Q: The target is a 2Fe-2S iron-sulfur cluster-binding protein from Novosphingobium: MTKVTFQLHDGTTRTIEAGPDTNLMRVAVENDVPGINGECNGCTTCATCKVQVAESWYARLPEADEIEDSLLEDTAPRTRLSCQIAITPDLDGLTVAVPISQYA

The starting design is an 81-residue minibinder: SMRWRMLARIILEQMMLLDYAVKKHPGSKPYRRLSYRITRLFNQLMIAAGVEDEAEFKLRLNYIDRHLRKVIIDYIAVQNQ

Predicted starting complex, target first:
């Protein structure tokens, strides 16, 4: 089990234990974390799962591929698409900030 | 409101024209990156079209319009290289 922490816009945090064979977006949506929509189920291009990765974690994640990187154009520093972050044991303690809205 | 529906149609027309122009350069990485961004905005527009709440609809359209403007600016920059 891997513990992941979502820092919500209102300043509260939510730590969730996740099993394997899922991604960070799935964890957020299944646990009703506000601010992550995941609206393009099966579509790779909607970018409604943006999170800002904690500075201590950002460089440790696999690099974004060409599609994700182009969709992150004009986003805040350390932004990743949470659907592209697979849950693995080496991510235990991963911390991300969630925006108030994917459309703000 | 009628004004917001008109904006959505203008956005869609601009997206389609831009998409057509960008796809003339299939082997070009800068144009390919623009294409991914346009596709994202199109998907967001299609989802917004189904939103019933007027305030949420307006919020989504404003977001899409702002980002389409950025893509257009970047498109012009790519053309000048």
């Amino acid at each position: 089990m891997t513990k992941v922490t979502f820092q919500l816009h209102d300043g509260t945090t939510r730590t969730i234990e996740a099993g394997p064979d899922t991604n960070l977006m799935r964890v957020a949506v299944e646990n009703d974390v506000p601010g992550i929509n995941g609206e393009c189920n099966g579509c790779t291009t909607c970018a409604t799962c943006k999170v800002q990765v904690a500075e201590s974690w950002y460089a440790r994640l696999p690099e974004a591929d060409e599609i994700e990187d182009s969709l992150l154009e004009d986003t805040a520093p350390r932004t990743r698409l949470s659907c592209q972050i697979a849950i693995t044991p080496d991510l235990d303690g991963l911390t991300v900030a969630v925006p108030i809205s994917q459309y703000a | 409101s009628m004004r917001w529906r008109m904006l959505a149609r203008i956005i869609l027309e601009q997206m389609m024209l831009l998409d057509y122009a960008v796809k003339k350069h299939p082997g070009s990485k800068p144009y390919r990156r623009l294409s991914y961004r346009i596709t994202r905005l199109f998907n967001q527009l299609m989802i917004a079209a189904g939103v019933e709440d007027e305030a949420e609809f307006k919020l989504r359209l404003n977001y899409i319009d702002r980002h389409l403007r950025k893509v257009i600016i970047d498109y012009i920059a790519v053309q000048n290289q």

How does it sit on the target?

A: Binder helix 2 lies along the target's acidic stretch from E66 to D74 and reaches the loop at T45, C46 and A47. Helix 3 meets target E39, D74 and the tail at Y103 and A104. All structures here are predicted, and every binding outcome is computed from them rather than measured.

Q: With that design as the reference, what does the binder substitution R66K do?

A: Predicted binding is essentially unchanged. The arginine hydrogen-bonds to the backbone of target A104, while lysine finds no lasting partner, so that bond appears dispensable. The reference keeps R66.

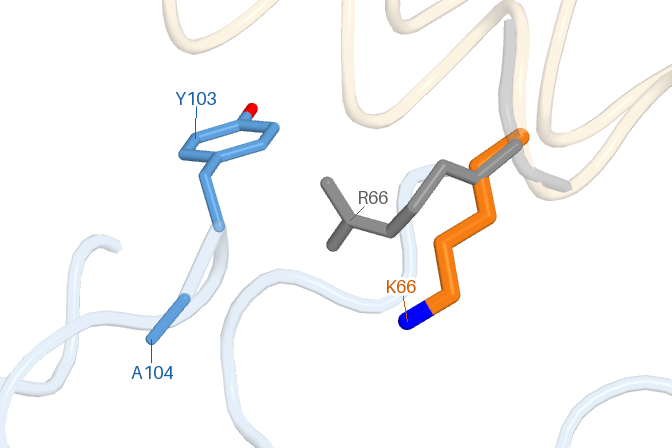
R66K beside target Y103 and A104, with the old side chain gray, the new one orange and target residues blue. Dashes in these pictures mark polar contacts in a single prediction; the text counts only contacts that most of the models share.

Q: What about R33K/N43Y?

A: Predicted affinity is far lower. In the reference, binder R33 forms salt bridges with target D69 and E73, and binder N43 hydrogen-bonds to target T45. The variant cannot be placed reliably, so its contacts are unknown, and neither substitution can be blamed alone.

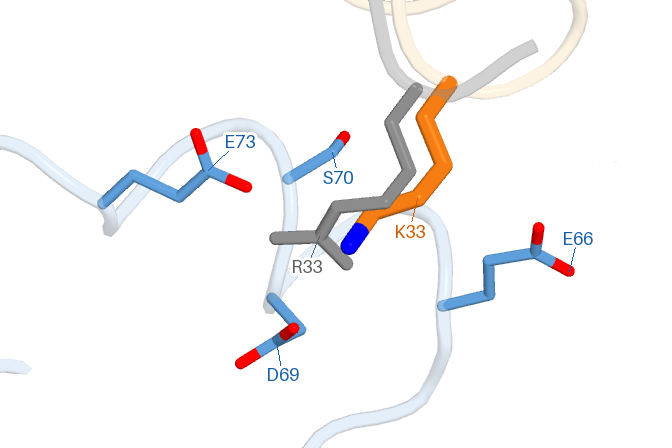
R33K with target E66, D69, S70 and E73.

Q: How does Y63M fare?

A: It scores far below the reference. Binder Y63 rests against target Y103, and with methionine the binding arrangement becomes uncertain. A flexible chain may be a poor replacement for the broad aromatic ring.

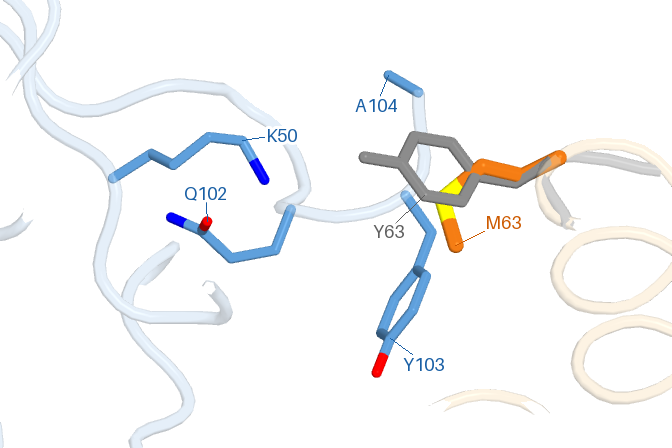
Y63M laid onto the earlier design's pose, with target K50, Q102, Y103 and A104.

Q: And Y36L/R60M?

A: Predicted binding is greatly reduced. Binder Y36 hydrogen-bonds to target E66 and lies against I67 and S70, while binder R60 pairs with target E39 and hydrogen-bonds to Y103. Neither replacement offers those polar groups, but no trustworthy pose emerges, and their effects cannot be separated.

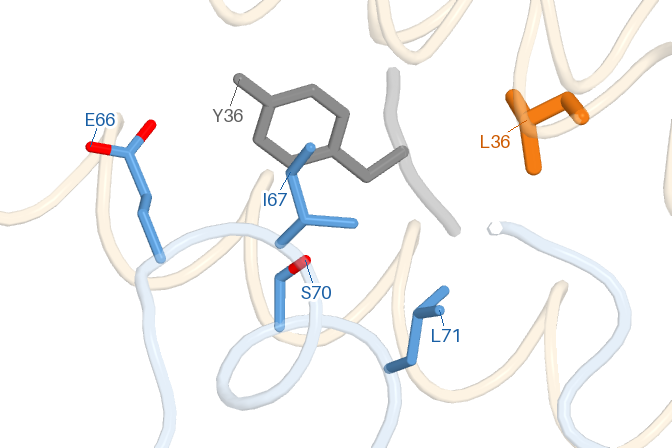
Y36L laid onto the earlier design's pose, with target E66, I67, S70 and L71.

Q: What happens with R40N?

A: Predicted affinity increases. The arginine lies against the target's T45 loop and L71, but brings positive charge near target K50. Neutral asparagine hydrogen-bonds to the backbone of T45 and C46, and binder Y63 gains a hydrogen bond to K50. Relief of repulsion is a plausible cause. This variant becomes the reference.

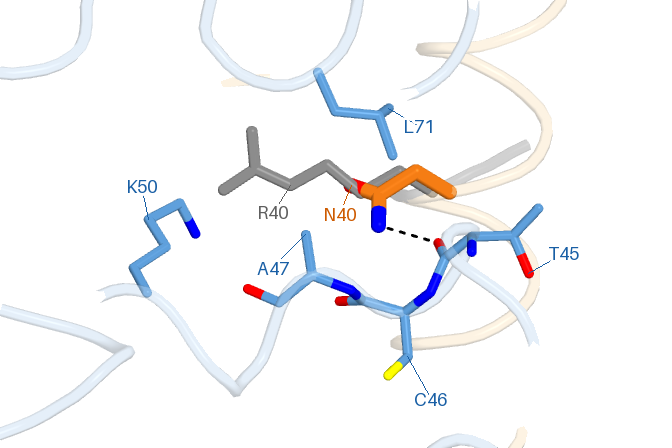
R40N with target T45, C46, A47, K50 and L71.

Q: What does Q44L do, one turn along helix 2?

A: Predicted binding is improved, and L44 is carried forward. Glutamine's hydrogen bond to the backbone of target C46 gives way to leucine packing against that residue. Nonpolar contact may suit this spot because it avoids the cost of stripping water from an amide.

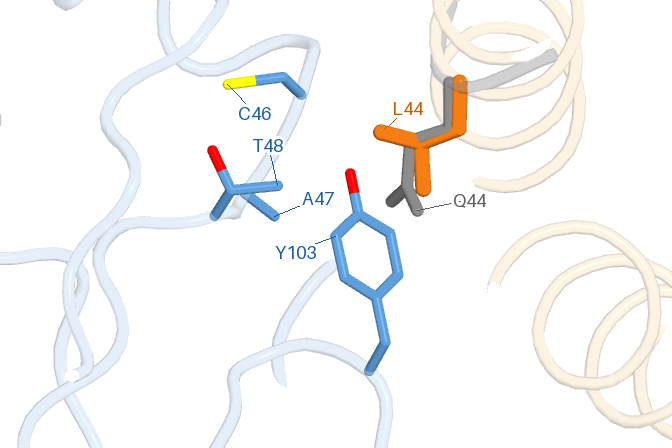
Q44L with target C46, A47, T48 and Y103.

Q: And N43S next door?

A: It scores about level with the reference. Asparagine hydrogen-bonds to target T45, which the shorter serine only grazes, suggesting that the bond adds little here. N43 stays.

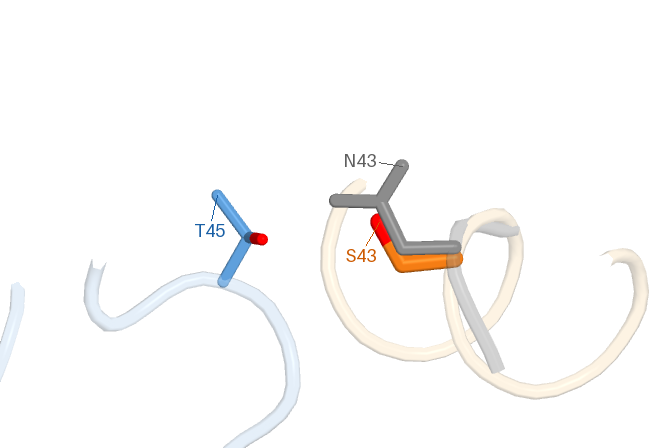
N43S with target T45.

Q: What comes of N40M/D74K?

A: Predicted affinity is higher. Methionine gives up asparagine's hydrogen bonds and nestles against target T45, C46, A47 and L71. On helix 3, binder D74 faces like charges at target E73 and D74, whereas lysine forms a salt bridge with E73. Binder R37 also gains a bridge to E73, and binder N43 a bond to the T45 backbone. This comparison alone cannot divide the credit. Both substitutions join L44 in the reference.

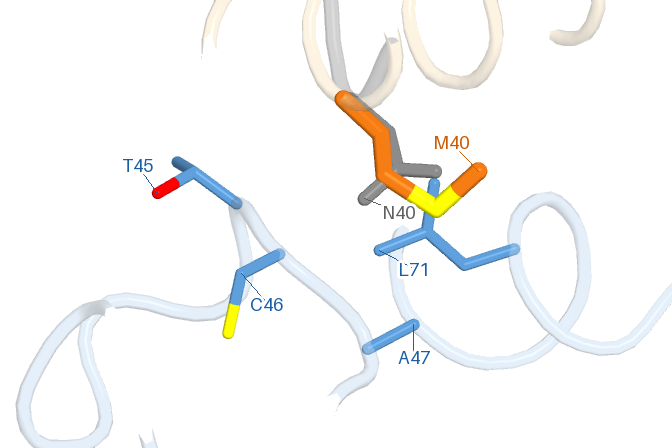
N40M with target T45, C46, A47 and L71.

Q: How does R33S/N43D compare?

A: Predicted affinity decreases sharply. Neither new residue holds on to the target, so the links from position 33 to target D69, S70 and E73 vanish, as do those from 43 to T45. Removing a positive charge and adding a negative one probably suits this acidic target poorly, though each one's share is unknown.

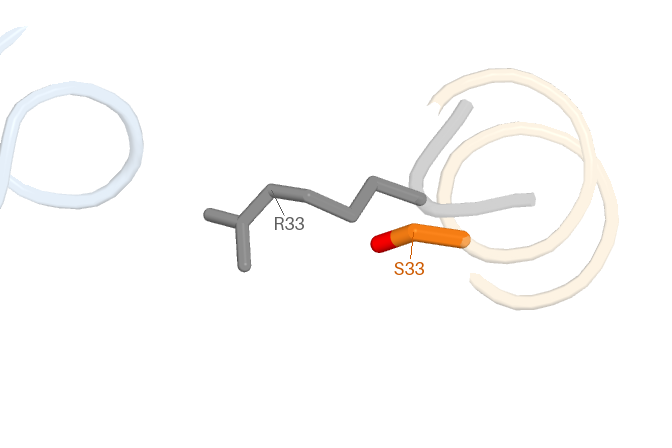
R33S with the old binder laid onto the new pose and no target residue close enough to be drawn.

Q: What about R37L?

A: This variant scores far below the reference. Binder R37 forms salt bridges with target E73 and D74, while leucine merely brushes S70. Hydrogen bonds from binder N43 to the target T45 backbone and from binder Y63 to target K50 also disappear, so the arginine may help seat the wider interface.

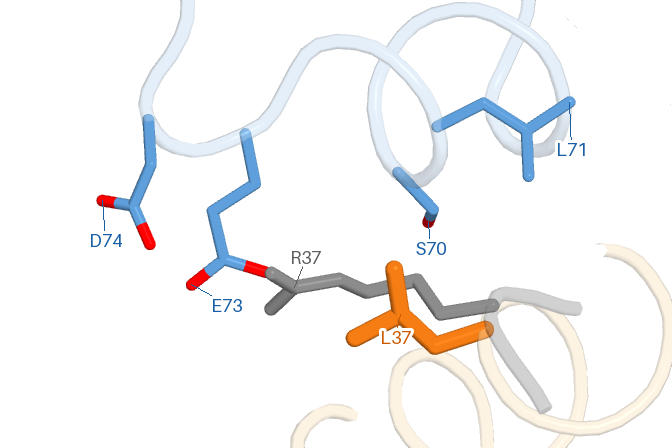
R37L with target S70, L71, E73 and D74.

Q: What does M40A do?

A: Predicted binding is about the same. Of methionine's target partners, alanine retains only C46, while binder L44 picks up packing against target E39 and T48, which may compensate. The reference keeps M40.

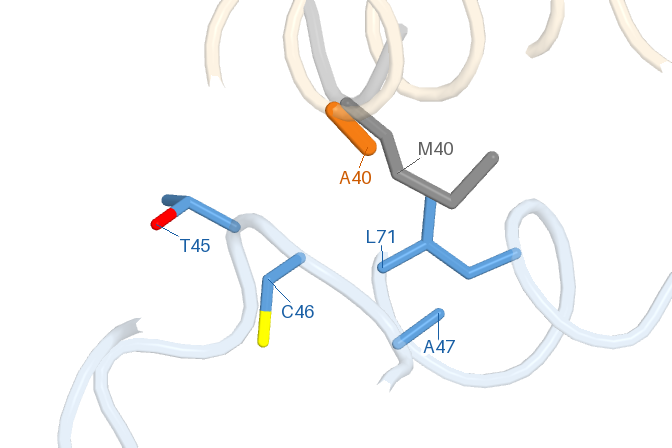
M40A with target T45, C46, A47 and L71.

Q: And M40I?

A: Predicted affinity is lower. Isoleucine still meets target T45, C46 and L71 but misses A47, and binder N43 loses a hydrogen bond to T45. Alanine also misses A47 without penalty, so a likelier cause is that isoleucine's branch near the backbone fits awkwardly against the loop.

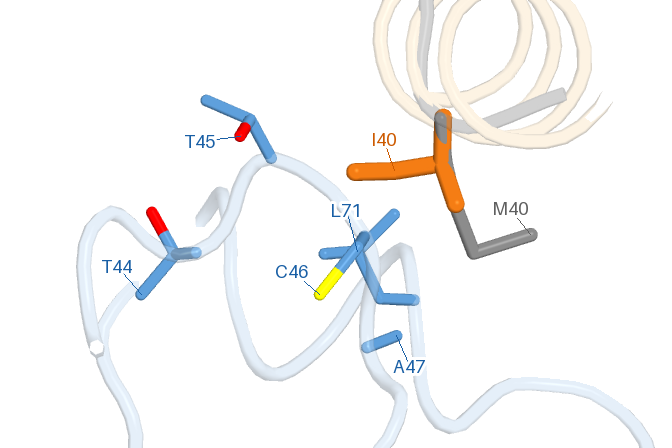
M40I with target T44, T45, C46, A47 and L71.

Q: What if asparagine returns, with M40N?

A: Predicted affinity holds roughly steady, and M40 stays. Asparagine regains its bonds to the backbone of target T45 and C46, while binder N43 loses its own to the T45 backbone. Since asparagine and methionine are comparable with binder K74 present, the earlier paired gain probably comes mainly from D74K.

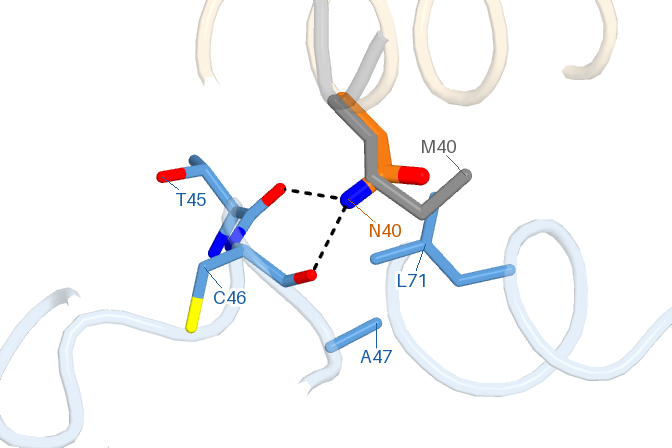
M40N with target T45, C46, A47 and L71.

Q: How does R37D fare?

A: Predicted binding is strongly reduced. Aspartate loses the bridges to target E73 and D74 and only skims L71. New contacts elsewhere, including a bridge from binder K74 to target D74, do not make up for it. Together with R37L, this points to the loss of arginine's charge pairing as the main problem.

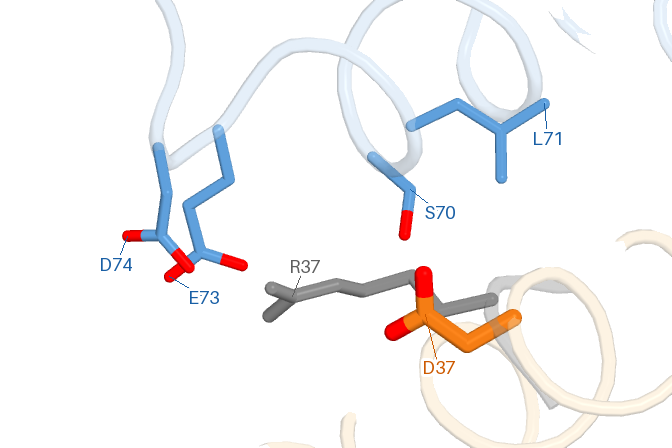
R37D with target S70, L71, E73 and D74.

Q: And K70R on helix 3?

A: There is no appreciable change in predicted affinity. Both long, positive side chains lean against target D74, and the reference retains K70.

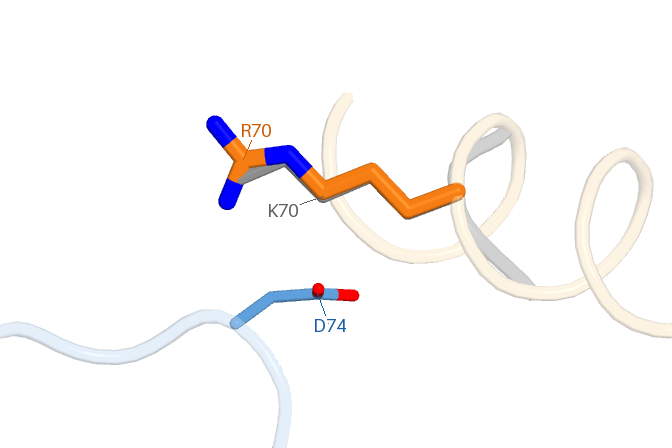
K70R with target D74.

Q: What happens with R33G/K74F?

A: It scores below the reference. Glycine loses the bridges to target D69 and E73 and hardly reaches S70, while phenylalanine gives up lysine's bridge to E73 without finding another partner. Binder R37 also loses its bridge to E73. Weaker charge pairing is a likely cause, and glycine may loosen the helix, but neither substitution is isolated.

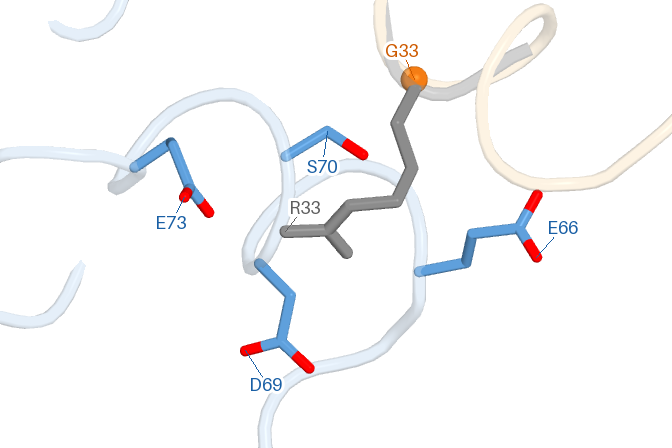
R33G with target E66, D69, S70 and E73.

Q: Which design is best overall?

A: The one carrying R40M/Q44L/D74K relative to the start. Its predicted affinity is far higher, and its interface is modelled with confidence: SMRWRMLARIILEQMMLLDYAVKKHPGSKPYRRLSYRITMLFNLLMIAAGVEDEAEFKLRLNYIDRHLRKVIIKYIAVQNQ

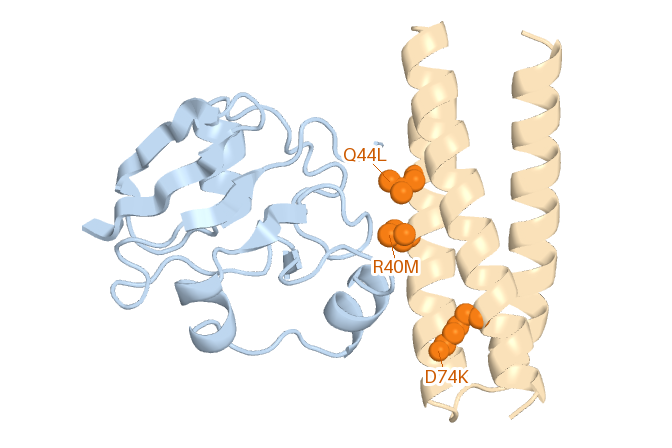
The final complex, with the target pale blue, the binder pale orange and the R40M/Q44L/D74K side chains as orange spheres.

Q: What does this target want from a binder?

A: The predictions favor positive side chains facing its acidic stretch, especially arginine at binder position 37 and, by inference, lysine at 74. Against the target's T45 loop, they favor leucine at 44 and an uncharged residue at 40, where methionine, asparagine and alanine are comparable. Against target Y103, they favor tyrosine at 63 over methionine.

Binder R33, Y36 and R60 look worth keeping, though the evidence comes only from paired substitutions. Serine at 43, lysine at 66 and arginine at 70 are tolerated. The predictions argue against arginine or isoleucine at 40, leucine at 37, and acidic side chains facing target E73 and D74.